Editing a minibinder against a Pseudonocardia peptidase C39-like protein

The target is a peptidase C39-like domain-containing protein from Pseudonocardia.

Target sequence: MAFVPFTGIDQLLAAHAAALPQPDQMCGPFAARLAVATLSAGPVPELGAFARAAGTTIWPHDLAATRPPGAPPRTDAWSGVDRAAAPDRAGTSAPGVGRAVEELSGGALAAVPASGTWTPDRLRVLLDGLTGTPVVPVANVETGWFVAAGTPAAALEAFLETGDDAGLPGPDWRAGHFVVLYGREDGPAGTLLAVADTYPQLGDRGRHRQPLPRVARALARRRRGTGGIVLVTADGHRGPVTDAVRAAGLRGEWWDNGTPA

Starting binder sequence: SDEDEEDDKRYHKSQYILYKEAVENIVEEYKDNPKFKKAFDDVLKKQDEMYENMEKMDEFLKAFEQLRKLVKKAEKEEAKQ

Predicted structure:
């Protein structure tokens, strides 16, 4: 069983470590910035610029329900970021993430949307179709469908052998969220996806592995809009990446994640 | 399905907790402003009713929206000073 990185793994992991931790409710701009930093040769704008370009809004007070256990309370109201009209509408829209990527890369990068009806097979076909193309997937998920980020390695190794995720525990936390996928590990029956999360308290310094079926379920979401993947790539790869989305039975269209654009 | 029913329960619980925190934020900030008293009484009553019956979420959200309008008005008055 071998880990296969999607693109720029050394640059991605260095940028991820340097960017942690995110201010709570800033996961979209964080993920957008990480994707741009991974695929760009020079320095990237600071997180606040991504938040403003993405149209991020925040609830001005700390909301314990929005963050995983062990994450510290937010003490910064981020005066340069607009206030949300309601606590469950704080955050960043999917088109906002795409806009931030394209504007703050100076048009060098494209943000290709993947949405529609998510299944494990469609997610697998999408990722297979992206083989050989440098892409940073930014996944917009509902975290309650993940396995717990602290799931023991032995249990994940058993999943690789059997494909059975039924006994794996869910997390103590559920929220609409953005994360970056940075690789895959295929076993005889199961596939794990490597996640660069926005909270260092999750997994190993914000890195955890998730069964592909759980990621597909987390993308499907049922409440406060749907999920999807923002596929960040060089502008010249927009066509082939869009083709891979459609070949997987997904739509090359933006989605409404319940946060105002 | 059984997964959908459990997801619905988790969603409703998470919405209740989230909005309870948000109401507490606003109550603590404006507790000494008498213009807020009626809106506080209404939103807190509807919050309690929603806790007991999640079908009342829409009525709570309407009361919460009126509270937010008062917050916006108060913020404009503070900016003038």
């Amino acid at each position: 069983m071998a880990f296969v990185p999607f693109t720029g793994i050394d640059q991605l992991l260095a940028a991820h470590a340097a960017a942690l931790p995110q201010p709570d409710q800033m996961c979209g701009p964080f993920a957008a910035r990480l994707a741009v930093a991974t695929l760009s040769a020079g320095p990237v704008p600071e997180l606040g610029a991504f938040a403003r370009a993405a149209g991020t809004t925040i609830w001005p007070h700390d909301l314990a329900a929005t963050r995983p256990p062990g994450a510290p309370p937010r003490t910064d109201a981020w005066s340069g970021v607009d206030r949300a009209a309601a606590p469950d509408r704080a955050g960043t829209s999917a088109p906002g993430v795409g806009r931030a990527v394209e504007e703050l890369s100076g048009g060098a990068l494209a943000a290709v949307p993947a949405s529609g009806t998510w299944t494990p097979d469609r997610l697998r076909v999408l990722l297979d179709g992206l083989t050989g193309t440098p892409v940073v997937p930014v996944a917009n998920v509902e975290t309650g469908w993940f396995v717990a980020a602290g799931t023991p390695a032995a249990a994940l190794e058993a999943f690789l052998e059997t494909g059975d995720d039924a006994g794996l525990p869910g997390p103590d936390w559920r929220a609409g969220h953005f994360v970056v996928l940075y690789g895959r590990e295929d076993g005889p029956a199961g596939t794990l996806l490597a996640v660069a999360d926005t909270y260092p308290q999750l997994g190993d310094r914000g890195r955890h592995r998730q069964p592909l079926p759980r990621v597909a379920r987390a993308l499907a979401r049922r409440r406060r809009g749907t999920g999807g993947i923002v596929l960040v790539t060089a502008d010249g790869h927009r066509g082939p990446v869009t083709d891979a989305v459609r070949a997987a039975g997904l739509r090359g269209e933006w989605w409404d994640n319940g946060t105002p654009a | 399905s059984d997964e959908d029913e459990e997801d619905d329960k988790r969603y409703h619980k998470s919405q209740y907790i989230l909005y309870k925190e948000a109401v507490e934020n606003i109550v603590e900030e404006y507790k000494d402003n008498p213009k807020f008293k009626k809106a506080f009484d209404d939103v807190l009553k509807k919050q309690d009713e929603m806790y007991e019956n999640m079908e009342k979420m829409d009525e709570f959200l309407k009361a919460f929206e009126q509270l937010r309008k008062l917050v916006k008005k108060a913020e404009k008055e503070e900016a003038k000073q």

All structures here, and every verdict on whether an edit helps, harms or preserves binding, come from computation rather than measurement.

Round 1. What does D7E do to a first-helix aspartate that rests on target W145, lies near E142 and forms salt bridges with R174 and R222? Result: Predicted affinity is about the same, and the starting design remains the incumbent. E7 trades those contacts for packing on target R223. Binder D8 loses its bridge to R222 while binder R10 gains packing on R174, so gains may offset losses.

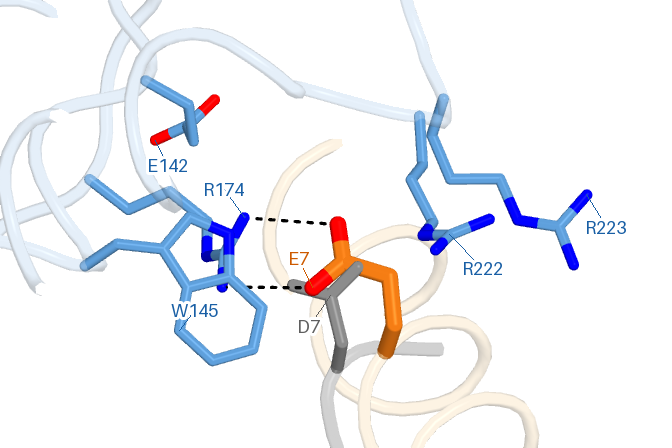
D7E near target W145, R174, R222 and R223, with the old side chain gray, the new one orange and target residues blue. In every panel, a dashed line is a polar contact in that particular model; only those that persist from model to model count as bonds in the text.

Round 2. Binder N25 hydrogen-bonds to target W59 and lies against H61. How does N25Q fare? Result: Computed binding goes up, and this becomes the incumbent. Q25 keeps both contacts and adds a hydrogen bond to the backbone of target D62, probably because its extra methylene extends the amide's reach.

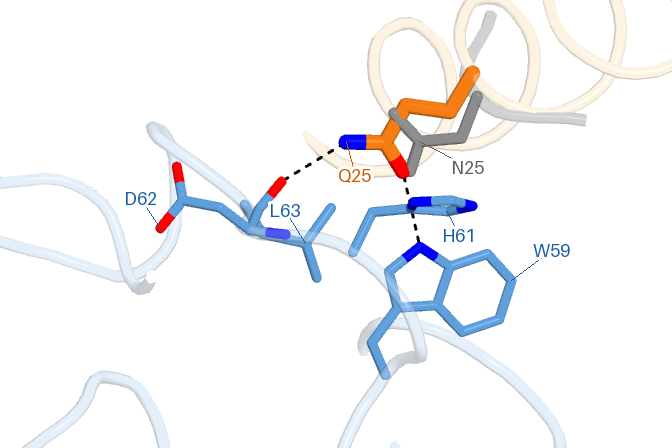
N25Q beside target W59, H61 and D62.

Round 3. Binder R10 lies against target R174, Y19 packs on P87 and hydrogen-bonds to D88, and R68 touches W59 and the A85 backbone. What follows from R10Y + Y19D + R68Q? Result: Predicted affinity decreases sharply, and no reliable pose emerges. Replacing a ring with a negative charge beside target D88 is a plausible cause, though no edit is tested alone.

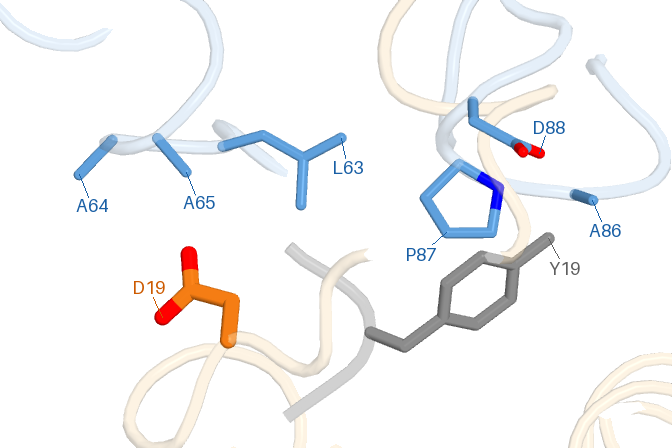
Y19D near target P87 and D88, with the variant overlaid on the earlier pose.

Round 4. Binder D7 and D8 pair with target arginines 174, 222 and 223, while R10 sits against R174. What about D7A + D8S + R10S? Result: The variant is a far poorer predicted binder. S10 hydrogen-bonds to target R174, but A7 and S8 only graze the surface. Losing two acids at this positive patch likely outweighs removing the repulsion between the two arginines.

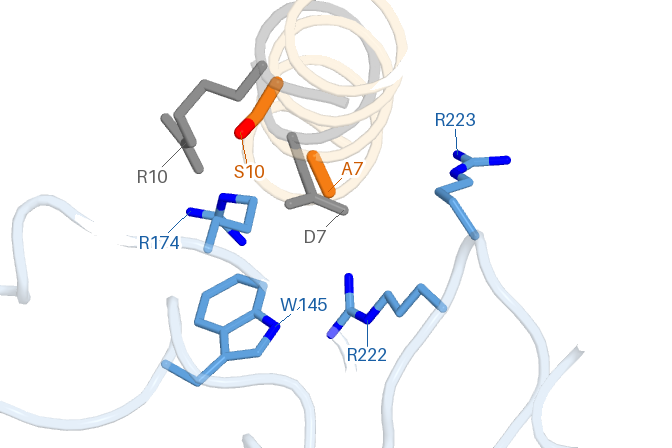
D7A and R10S near target W145, R174, R222 and R223.

Round 5. Binder D7 still contacts target W145, R174 and R222, whereas Q47 and M54 have no lasting target contact. How does D7E + Q47L + M54K compare? Result: The set is predicted to improve binding and joins N25Q in the new incumbent. E7 bridges to target R174 and packs on W145 and R223. Binder D4 gains a backbone hydrogen bond with R223, though the bridges from positions 7 and 8 to R222 go. L47 and K54 stay off the interface, and D7E alone was neutral earlier, so the contacts do not settle which edit matters.

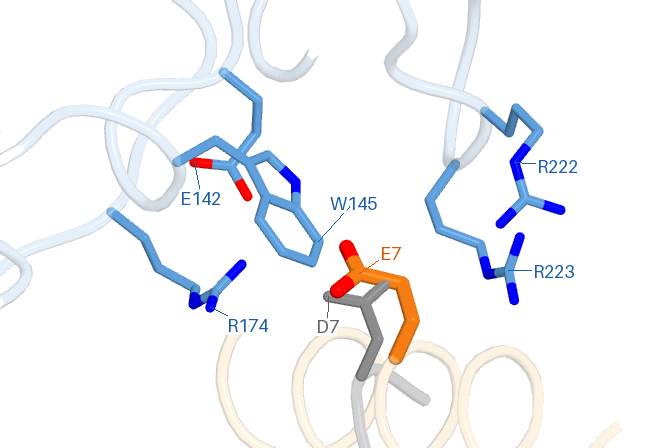
D7E among target E142, W145, R174, R222 and R223.

Round 6. Binder E7 engages target W145, R174 and R223, Q25 contacts W59, H61 and D62, and R68 meets W59 and A85. What happens with E7D + Q25N + R68K? Result: Computed binding goes down steeply. D7 bridges to R174 and R223, but binder positions 25, 26 and 68 all lose contact with target W59. Uncovering that tryptophan may be the main cost.

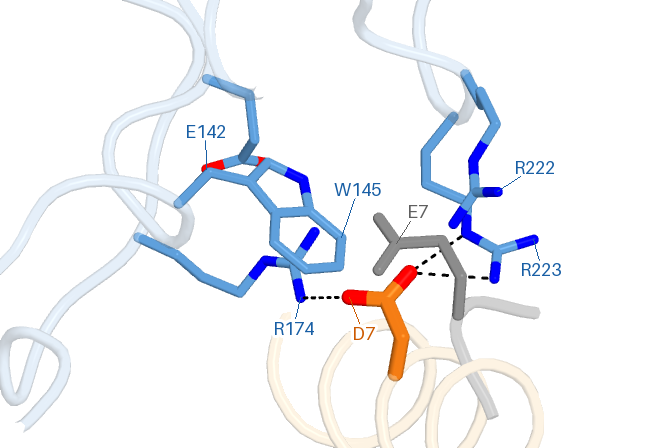
E7D among target W145, R174, R222 and R223.

Round 7. Binder Q15 hydrogen-bonds to target D88. What is the effect of Q15M? Result: Computed binding holds about level, and the incumbent stays. M15 packs against D88 instead, and binder D4 loses its backbone bond with target R223. The hydrogen bond at 15 appears replaceable by nonpolar contact.

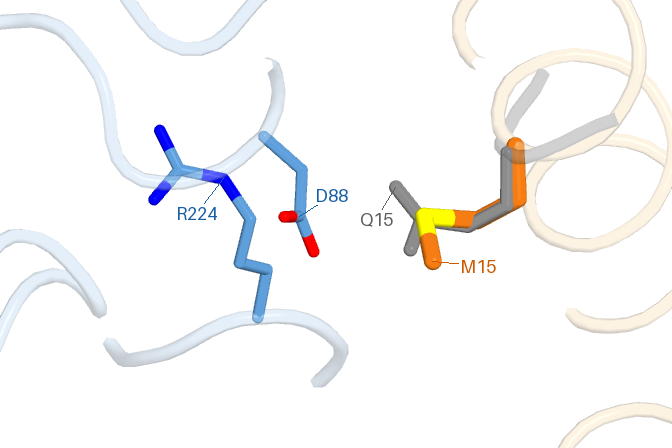
Q15M near target D88 and R224.

Round 8. Binder L18 nestles among target L63, A65, P87 and D88, E21 hydrogen-bonds to the backbone of A64 and A65, and E29 bonds to H61. How does L18G + E21K + E29Q perform? Result: It is predicted to impair binding severely, leaving no dependable pose. Glycine removes a central hydrophobic side chain and lysine cannot accept hydrogen bonds from backbone NH groups; either could be responsible.

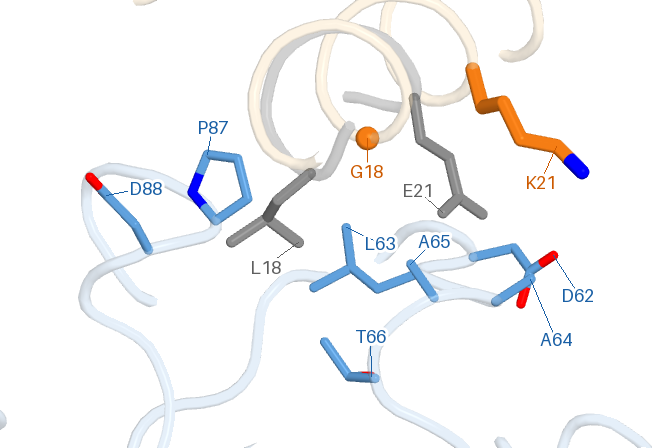
E21K and L18G near target L63, A64, A65, P87 and D88.

Round 9. Binder S14 brushes target R174, E21 holds the A64 and A65 backbone, and E29 bonds to H61. What comes of S14G + E21D + E29D? Result: Predicted affinity decreases greatly. D29 keeps its bond, but G14 loses contact, D21 hardly reaches the two alanines, and binder R68 lets go of target A85. Aspartate seems too short at 21, and glycine may also loosen the helix.

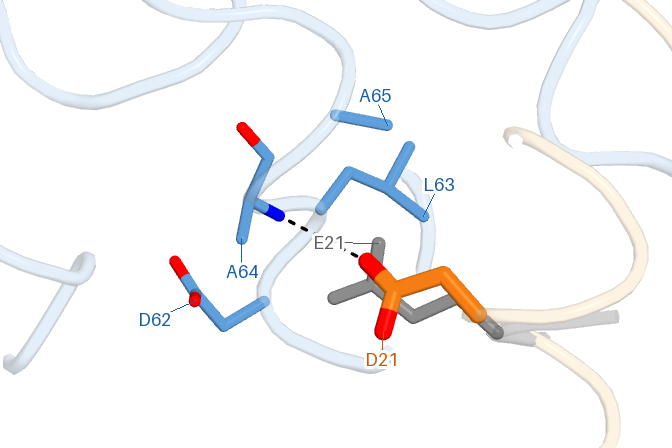
E21D beside target L63, A64 and A65.

Round 10. Binder E7 pairs with target R174, Y19 contacts P87 and D88, and E21 bonds to A64 and A65. Where does E7Q + Y19L + E21D lead? Result: Computed binding goes down a long way, with no trustworthy pose. The set removes a charge, a hydroxyl-bearing ring and some reach, and their separate costs are unknown.

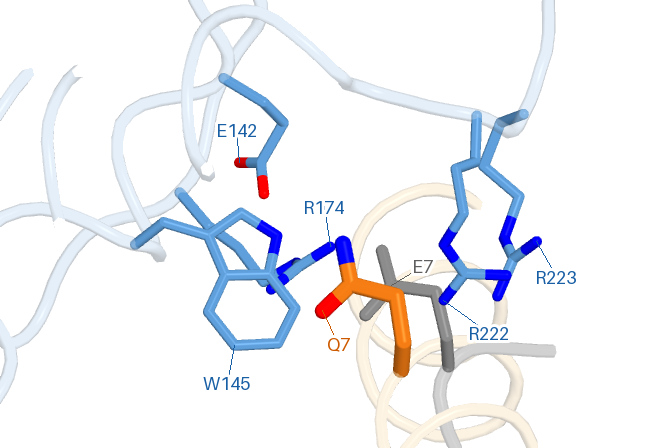
E7Q near target W145, R174 and R223.

Round 11. Binder E7 and D8 bridge to target R174 and R223, and F64 in the third helix covers W59, A86 and P87. What does E7Q + D8A + F64L do? Result: This is a much poorer predicted binder, and its placement is uncertain. As in round 4, both acids are gone, which suggests their charge matters, although the smaller L64 may contribute.

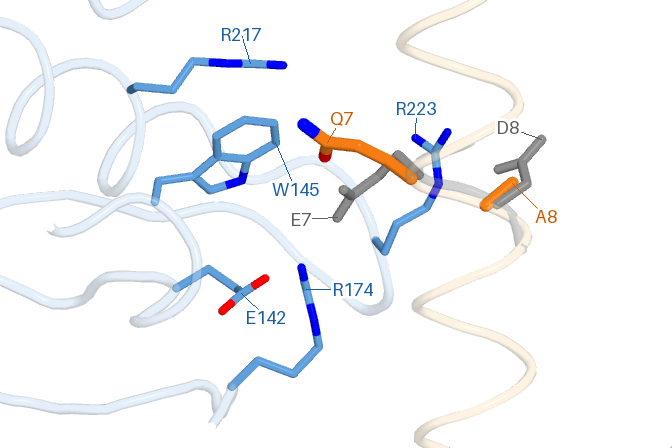
E7Q and D8A near target W145, R174 and R223, with the variant overlaid on the earlier pose.

Round 12. Binder R10 rests on target R174, Q25 contacts W59, H61 and D62, and K37 has no stable target contact. How does R10K + Q25N + K37Q fare? Result: Predicted affinity decreases. K10 behaves like the arginine and Q37 stays clear of the target. N25 loses the D62 backbone bond, making it the likeliest cause given round 2.

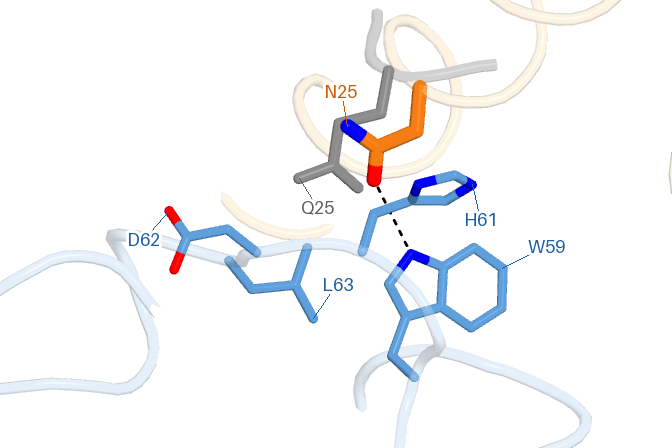
Q25N beside target W59, H61 and D62.

Round 13. Binder Y11 packs on target R223 and R224, I17 grazes A65, and A22 fits against W59 and P87. What happens with the bulkier Y11W + I17F + A22L? Result: The set is predicted to impair binding heavily. W11 loses R224, F17 gains nothing and L22 keeps the alanine's partners. Binder E7 shifts from target R223 toward G144 and R174, and binder D4 loses its bonds to R222 and R223. The added bulk may displace the helix.

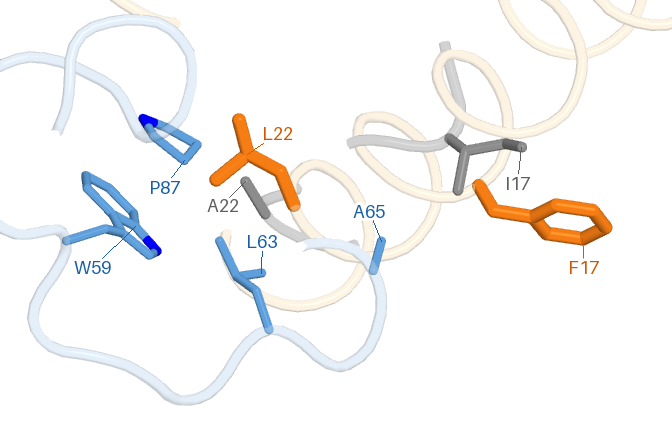
A22L and I17F near target W59, L63, A65 and P87.

Round 14. Binder Q25 hydrogen-bonds to target W59 and D62 and packs on H61. What does Q25N do alone? Result: Computed binding goes down. N25 keeps only the H61 packing, which supports the idea that the longer amide fits this loop better.

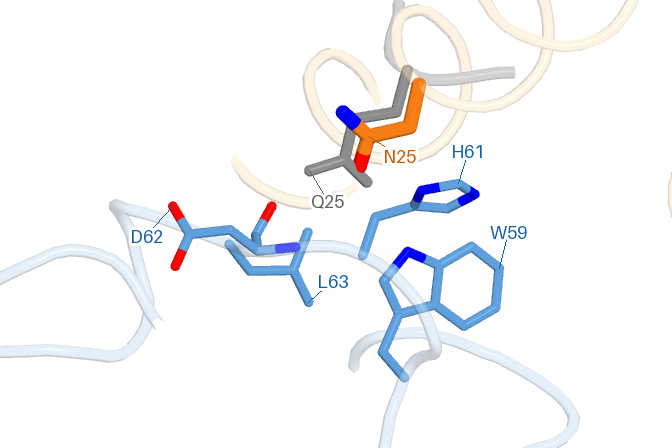
Q25N with target W59, H61, D62 and L63.

Round 15. Binder Y11 lies on target R223 and R224, Q15 bonds to D88, and Y19 contacts P87 and D88. How does Y11F + Q15M + Y19H compare? Result: The variant is a poorer predicted binder. F11 and H19 keep their contacts and M15 packs on D88, but binder E7 loses its bridge to target R174. Q15M alone was neutral, so the ring changes or the combination may be responsible.

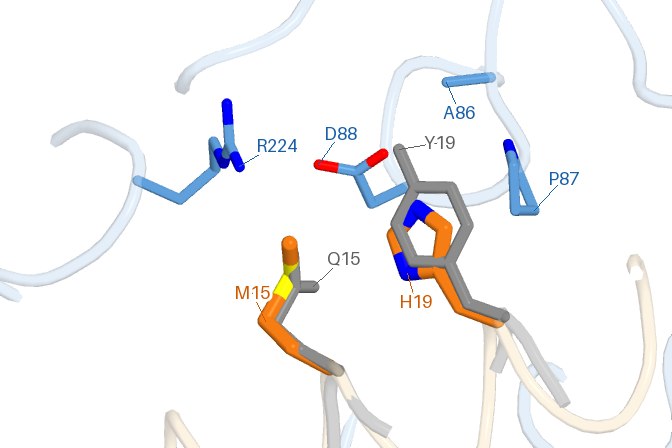
Y19H and Q15M near target P87, D88 and R224.

The best design is the incumbent from round 5, carrying D7E + N25Q + Q47L + M54K. It is a far better predicted binder than the start, and its interface is modelled with confidence.

Final binder sequence: SDEDEEEDKRYHKSQYILYKEAVEQIVEEYKDNPKFKKAFDDVLKKLDEMYENKEKMDEFLKAFEQLRKLVKKAEKEEAKQ

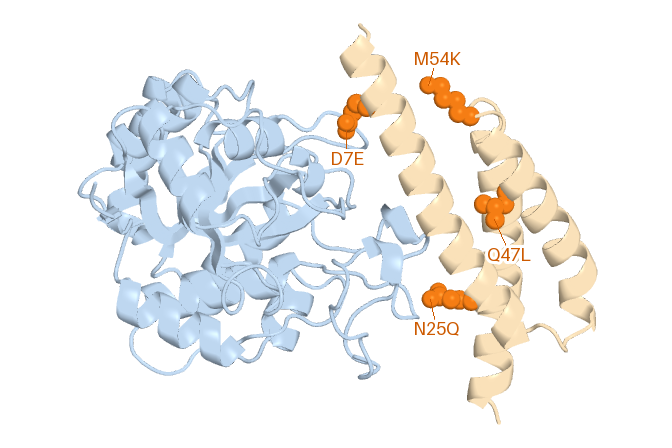
The final complex, with the target pale blue, the binder pale orange and the side chains that differ from the start as orange spheres.

The predictions favor a first helix with acids at binder positions 4, 7 and 8 facing target R174, R222 and R223, and Y11 lying on R223 and R224. At its middle they favor hydrophobic L18 and aromatic Y19 around target P87 and D88, plus a glutamate at 21 long enough to reach the A64 and A65 backbone. Around target W59 they favor small A22, I26, aromatic F64 and long R68. Glutamine at 25 is the best-supported single choice, while position 15 accepts glutamine or methionine.

The predictions disfavor asparagine at 25. They also disfavor sets of edits that neutralize 7 and 8, shorten or reverse the charge of 21, strip the side chain from 18, replace Y19, or add bulk at 11, 17 and 22, though these warnings rest on combined edits.